The target was the YjcQ protein, modelled with this sequence: MKLDFDCVRDILLYVEENSGYQDNDSDMPSKHKEIPHARIISDSFFSKYNKEDAVHTLELMIKEGLFNFASKPIYDSNNNLAYARIIGLTWSGHELLDNIRNDTTWNAVKEKTKKVGKVSIKAMASAASALATAMLTDPNAIQNFMNGAQNFIGSIH

The starting design was a 91-residue minibinder: KISKREFKKKLLKEFEKEFKKKVKEYDKAQKKRKKKKSPLSPPDDDDDDDDDLESSSRRARSFFYYAKLYMEFEKKLEKRLKKFEKEEKKQ

The binder's first and third helices lay across a site made of target helices (His37, Arg39, Ile41, Lys51, Val55, Glu59), strands (Tyr83, Arg85) and loops (including Pro36, Ile74, Asp76, Ser77 and Ala82). All structures and binding outcomes described here were computed, and none was tested by experiment. Each trial made replacements in the baseline, the best binder found up to that point.

The first trial, Asp27→Asn/Arg58→Asn/Phe64→Met/Leu81→Phe, improved predicted binding. Binder Asp27 had sat close to the like charge of target Asp76, and neutral Asn removed that pairing while still hydrogen bonding to target Ser77. Met64 added target Ile41 to its existing contact with Lys51, Phe81 reached target Asp27, and Asn58 made no lasting contact. Charge relief and extra packing may both have helped, and all four replacements were kept.

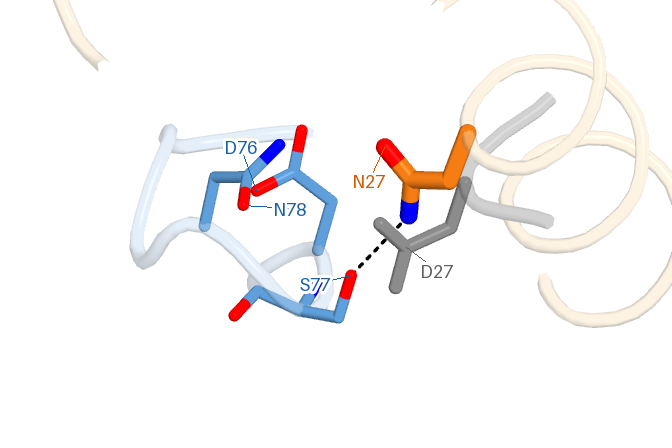
Asp27→Asn beside target Asp76, Ser77 and Asn78, with the old side chain gray, the new one orange and target residues blue. Here and below, any dashes link polar atoms that lie close in one sampled model; only those that persist from model to model count as bonds in the text.

With Lys20→Arg/Lys34→Gln/Tyr70→Thr, predicted affinity was higher. Arg20 lay against target Ile74 as Lys had, and Gln34 stayed off the interface. The smaller Thr70 kept its contact with target Tyr83 but exchanged Pro36 for Ala38. The pose shifted: binder Glu74 now met target Pro36 and hydrogen bonded to Tyr83, and binder Leu12 reached target Arg85. Removing the bulky ring may have allowed this reseating, although it was not tested alone. This variant became the baseline.

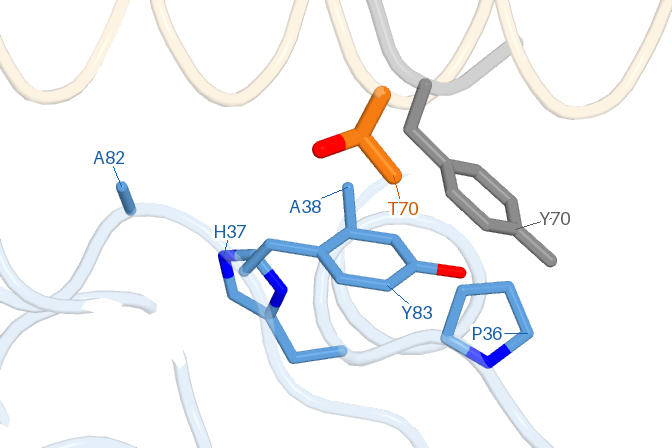
Tyr70→Thr among target Pro36, His37, Ala38, Ala82 and Tyr83.

Leu12→His/Tyr66→Met/Glu74→Trp/Leu77→Phe greatly reduced predicted binding, and no reliable pose emerged. In the baseline, Glu74 formed salt bridges with target Arg39 and Arg85, Tyr66 hydrogen bonded to target Asp76, and Leu12 and, marginally, Leu77 touched Arg85. Trp cannot supply the charge, nor Met the hydroxyl, so several losses may have compounded.

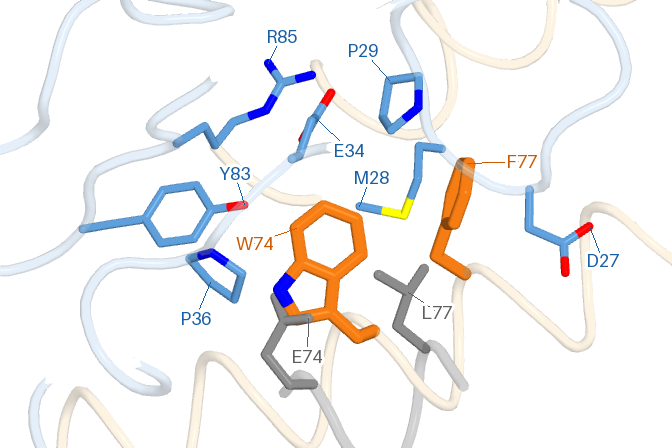
Glu74→Trp and Leu77→Phe near target Pro36, Tyr83 and Arg85.

Predicted affinity was also far lower for Arg20→Thr/Glu74→Ala/Glu78→Tyr, whose placement on the target was uncertain. Ala74 lacked the carboxylate that had paired with the target's arginines, and Thr20 offered less reach toward target Ile74. Glu78 had made no stable contact, which left the other two replacements as likelier causes.

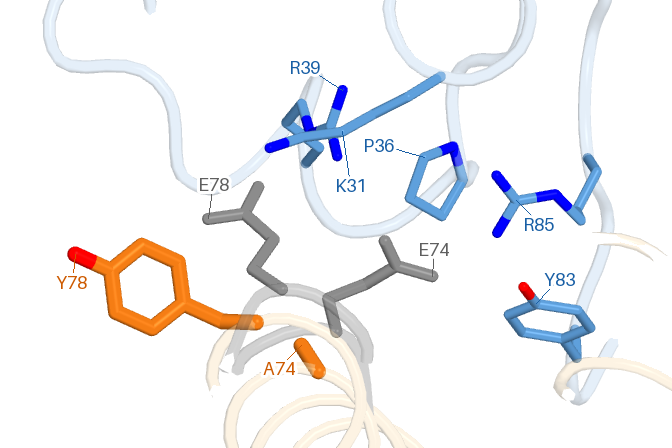
Glu74→Ala and Glu78→Tyr, superposed on the earlier pose, with target Pro36, Arg39, Tyr83 and Arg85.

The single replacement Lys8→Tyr raised predicted affinity. In the first helix, Lys8 had formed a salt bridge with target Glu34. Tyr instead lay against target Pro29, Ser30 and Glu34 and hydrogen bonded to both Glu34 and Arg85. A ring that covers the loop, tipped by a hydroxyl that can donate and accept hydrogen bonds, apparently suited this spot better than a flexible cation. Tyr8 was carried forward.

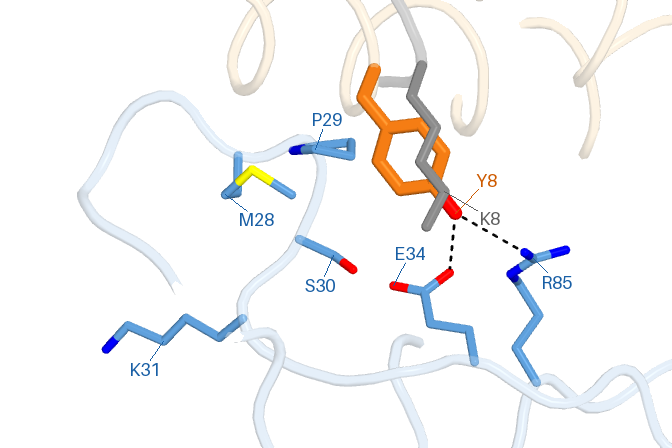
Lys8→Tyr with target Pro29, Ser30, Glu34 and Arg85.

Asp50→Gln/Ala60→Met/Tyr66→Phe reduced predicted binding. The binder adopted a different pose, in which Met60 met target Leu3 and Val8 rather than Glu52, and Phe66 left target Asp76 and Ala82 for Ala132, Met135 and Leu136. Gln50 remained clear of the target. The more hydrophobic face may have favored a competing nonpolar patch.

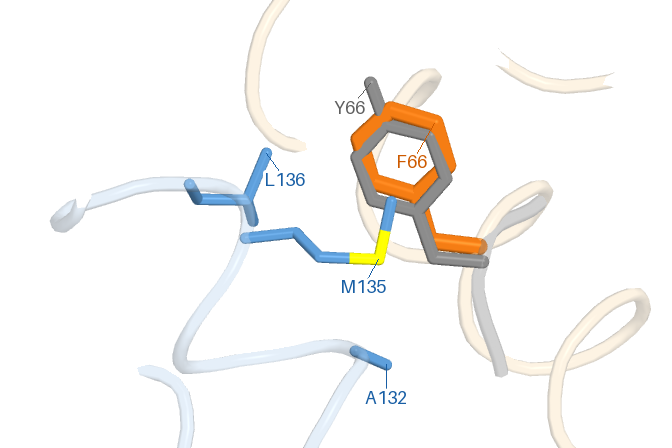
Tyr66→Phe beside target Ala132, Met135 and Leu136, with the old binder superposed on the new pose.

For Ala60→Met alone, predicted affinity was much lower. The pose again changed, and position 60 moved from target Glu52 to Leu3 and Val8. Met was thus sufficient to displace this baseline in the model, though the contacts did not explain why it fared worse alone than in the preceding combination.

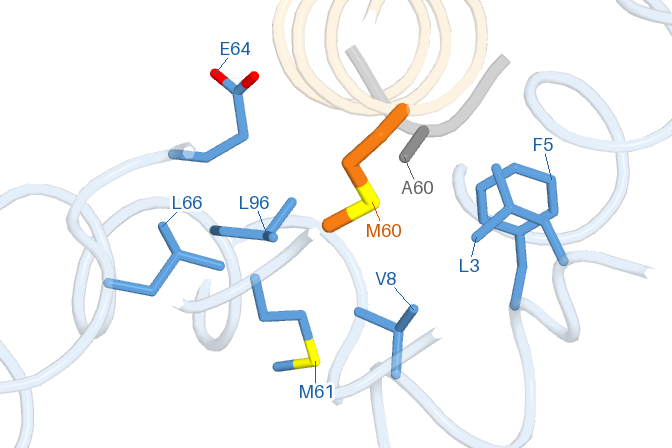
Ala60→Met near target Leu3, Phe5 and Val8, with the old binder superposed on the new pose.

Arg5→Glu/Leu12→Gln/Asp50→Glu/Tyr66→Phe sharply reduced predicted binding. Position 5 remained peripheral and position 50 out of contact. Phe66 kept target Ala82 but lost Asp76. Gln12 gained hydrogen bonds to target Glu34 and Arg85, while binder Tyr8 and Glu74 lost their polar links to Arg85, and Glu74 its bond to target Tyr83. The new amide may have competed with an established network rather than extending it.

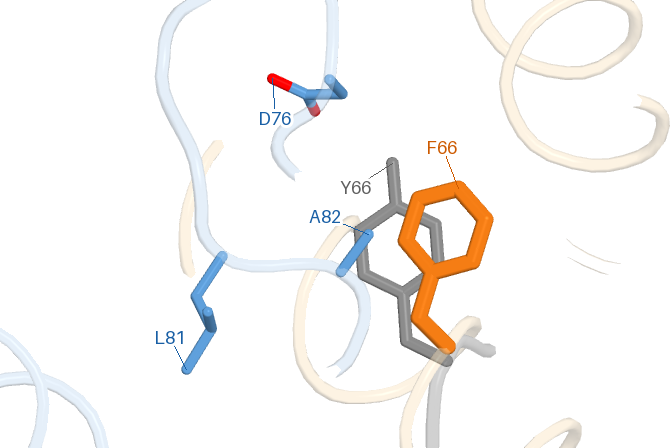
Tyr66→Phe with target Asp76, Leu81 and Ala82.

After Tyr26→Phe/Asp44→Lys/Lys79→Arg, predicted affinity was far lower. None of these positions held a steady contact with the target before or after, so direct interactions did not explain the result. The pose nevertheless shifted, breaking the hydrogen bonds from binder Arg59 to target Asn80 and from binder Glu74 to target Tyr83.

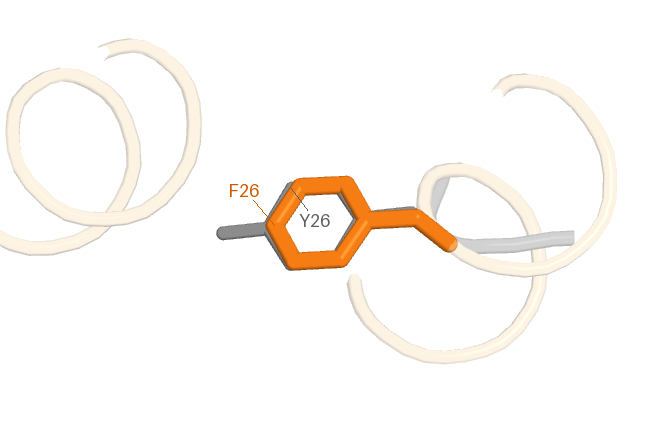
Tyr26→Phe, with the old binder superposed on the new pose and no target residue near enough to draw.

Tyr66→Phe by itself reduced predicted binding. The ring still rested on target Asp76 and Ala82, but without a hydroxyl it could not hydrogen bond to Asp76. Binder Ser62 took up that partner, while binder Arg59 lost its bond to target Asn80. The hydroxyl therefore seemed to contribute something that packing and a substitute donor did not restore.

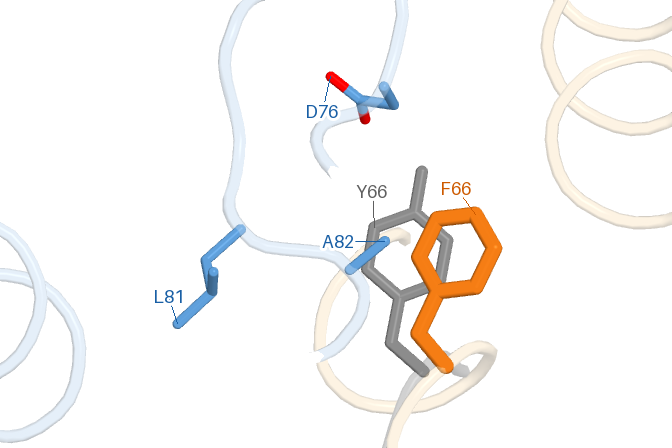
Tyr66→Phe beside target Asp76, Leu81 and Ala82.

Ala29→Lys/Ala60→Met/Glu85→Lys improved predicted binding. This time Met60 stayed at the original site, extending Ala's contact with target Glu52 to Met1 and Lys51. Lys29 was off the interface, and Lys85 only grazed target Asp27, where a positive charge should be more welcome than Glu. Since Met60 alone had been harmful, one or both lysines presumably favored the pose in which its added packing was useful. All three entered the baseline.

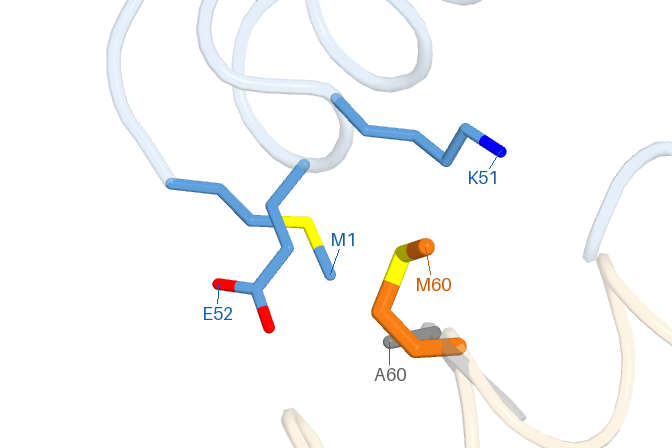
Ala60→Met with target Met1, Lys51 and Glu52.

Predicted affinity was much lower with Arg5→Lys/Phe63→Met/Tyr66→Phe/Glu74→Ile, and the model found no dependable pose. In the baseline, Arg5 hydrogen bonded to target Asn24 and Phe63 covered target Ile41 and Val55. Both were altered together with the Tyr66 hydroxyl and the Glu74 charge, so the loss could not be assigned to any one residue.

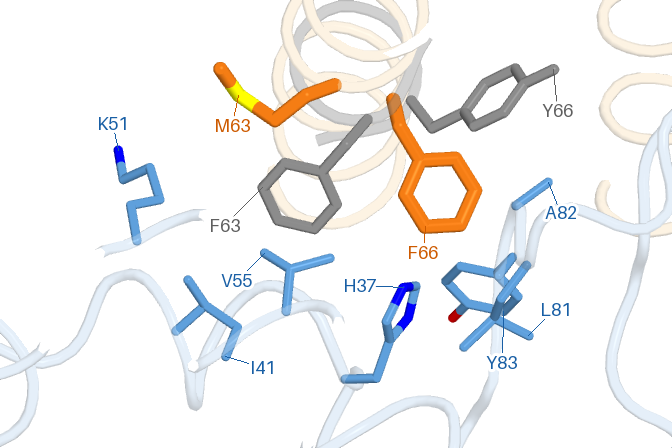
Phe63→Met and Tyr66→Phe, superposed on the earlier pose, near target Ile41, Val55, Ala82 and Tyr83.

Tyr8→Thr/Lys31→Ile/Ser56→Val lowered predicted affinity. Thr8 retained only target Pro29, giving up the packing on Ser30 and Glu34 and the hydrogen bonds to Glu34 and Arg85. Positions 31 and 56 had been marginal and gained nothing. Thr also bears a hydroxyl, but was probably too short to deliver it, consistent with the earlier benefit of Tyr.

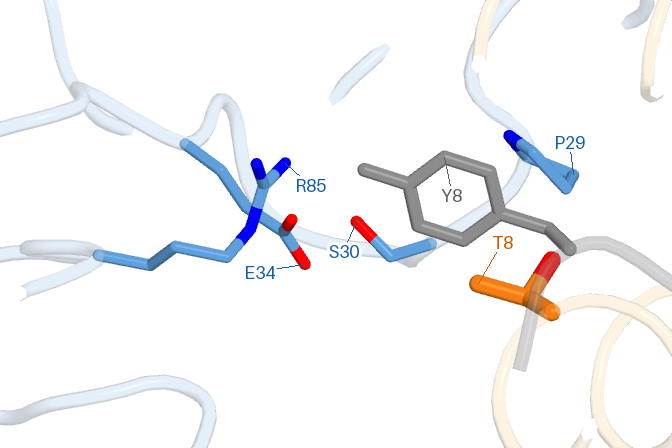
Tyr8→Thr with target Pro29, Ser30, Glu34 and Arg85.

Predicted binding was reduced by Met64→Gln/Ala67→Asp/Glu74→Arg/Phe81→Arg. Asp67 gained a salt bridge with target Arg39 and a hydrogen bond to Ser42. However, Arg74 brought a like charge close to Arg39 and lost Glu's bonds to target Tyr83 and Arg85. Arg81 gave up target Pro29, Gln64 made no lasting contact, and binder Tyr8 came away from target Glu34. These losses appeared to outweigh the new ion pair.

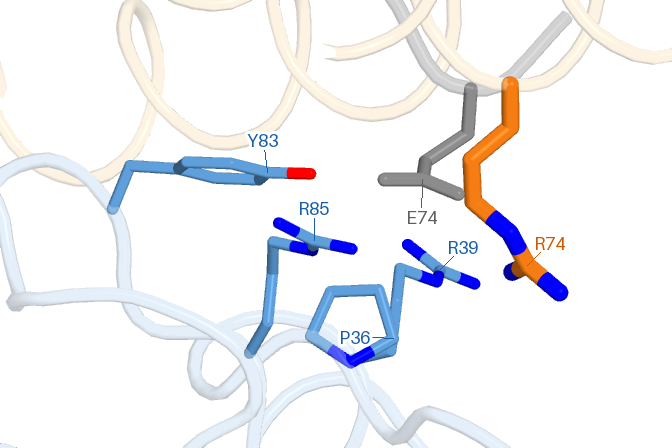
Glu74→Arg among target Pro36, Arg39, Tyr83 and Arg85.

Tyr26→Phe left predicted binding essentially unchanged, and the baseline stood. Neither ring engaged the target. This suggested that the earlier loss involving Phe26 owed more to Asp44→Lys or Lys79→Arg, although the baseline had since changed.

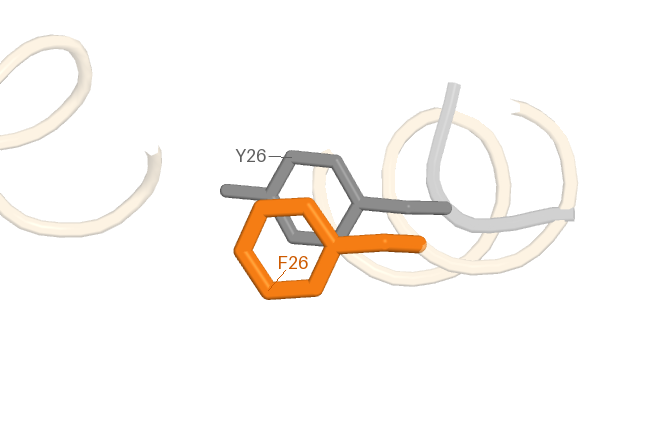
Tyr26→Phe, with no target residue near enough to draw.

With Met60→Ser/Phe63→Val/Tyr66→Ile/Glu74→Asp, predicted binding was greatly reduced. Ser60 only brushed target Glu52, Val63 kept target Val55 but lost Ile41, and Ile66 kept target Ala82 but lost Asp76. Asp74 preserved the contacts of Glu, so the shrinkage of the other three side chains along the third helix was the likelier cause.

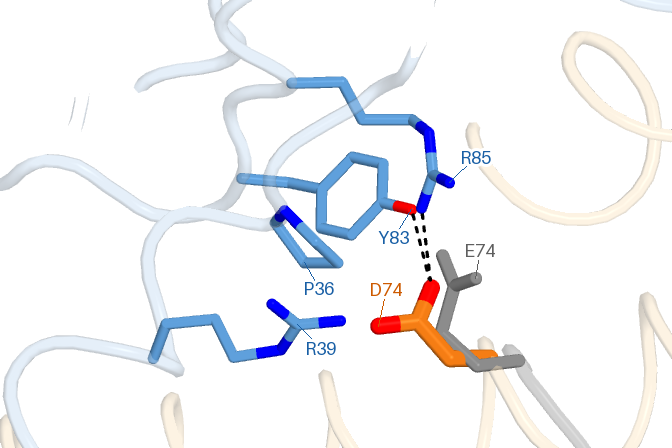
Glu74→Asp with target Pro36, Arg39, Tyr83 and Arg85.

Asn27→Gln/Arg59→Gln/Glu74→Asp gave a lower predicted affinity. The longer Gln27 hydrogen bonded to the side chain and backbone of target Ser77. Neutral Gln59 still touched target Met1 but lost the salt bridge to Glu59 and the hydrogen bond to Asn80. Asp74 paired with target Arg39 and Arg85 but no longer bonded to Tyr83. Either loss could have outweighed the gain at position 27.

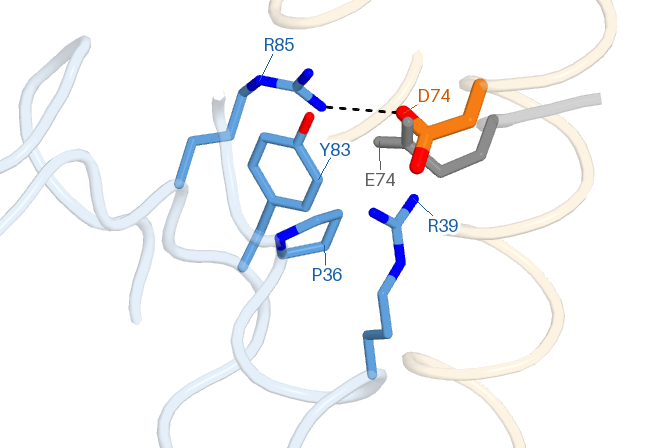
Glu74→Asp beside target Pro36, Arg39, Tyr83 and Arg85.

Leu12→Gln/Ser56→Ala/Tyr66→Phe/Met71→Glu reduced predicted binding. Gln12 again hydrogen bonded to target Glu34 and Arg85, and binder Tyr8 was again disturbed, this time losing target Ser30 and Glu34. Phe66 parted from target Asp76, while positions 56 and 71 changed only faint contacts. Because Phe66 was unfavorable by itself, the cost of Gln12 remained uncertain.

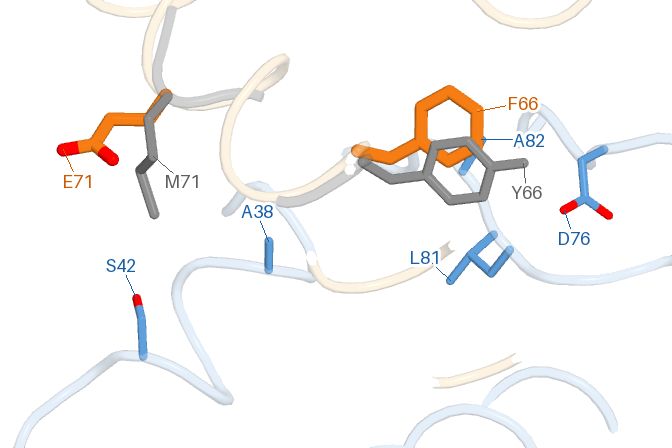
Tyr66→Phe and Met71→Glu with target Ala38, Ser42, Asp76 and Ala82.

The best design came from the eleventh trial and combined Lys8→Tyr/Lys20→Arg/Asp27→Asn/Ala29→Lys/Lys34→Gln/Arg58→Asn/Ala60→Met/Phe64→Met/Tyr70→Thr/Leu81→Phe/Glu85→Lys. Its predicted binding was greatly improved over the start, and its interface was modelled with confidence.

Its sequence was: KISKREFYKKLLKEFEKEFRKKVKEYNKKQKKRQKKKSPLSPPDDDDDDDDDLESSSNRMRSFMYYAKLTMEFEKKLEKRFKKFKKEEKKQ

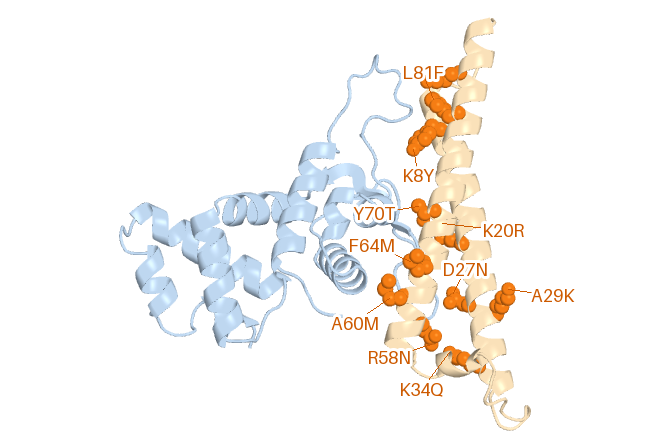
The final complex, with the target pale blue, the binder pale orange and side chains that differ from the start as orange spheres.

Overall, the predictions favored a binder that combined packing with well-placed polar groups. The clearest evidence was for two binder tyrosines: Tyr8, covering the target's Pro29 loop and bonding to Glu34 and Arg85, and Tyr66, bonding to target Asp76. Combined replacements further supported Glu74 beside target Tyr83 and Arg85, Arg59 opposite target Glu59, and a large hydrophobic residue such as Phe63 over target Ile41 and Val55. Binder Leu12, Phe19, Arg20, Val23, Thr70, Phe73 and Phe81 supplied further packing, whereas Met60 was favored only alongside the added lysines. The predictions argued against removing the Tyr66 hydroxyl, shrinking positions 8 and 63, neutralizing or reversing the charge at 74 and, more tentatively, placing an acid at 27 next to target Asp76. They also cautioned against assuming that extra hydrogen bonds always help, or that residues outside the interface can be changed freely.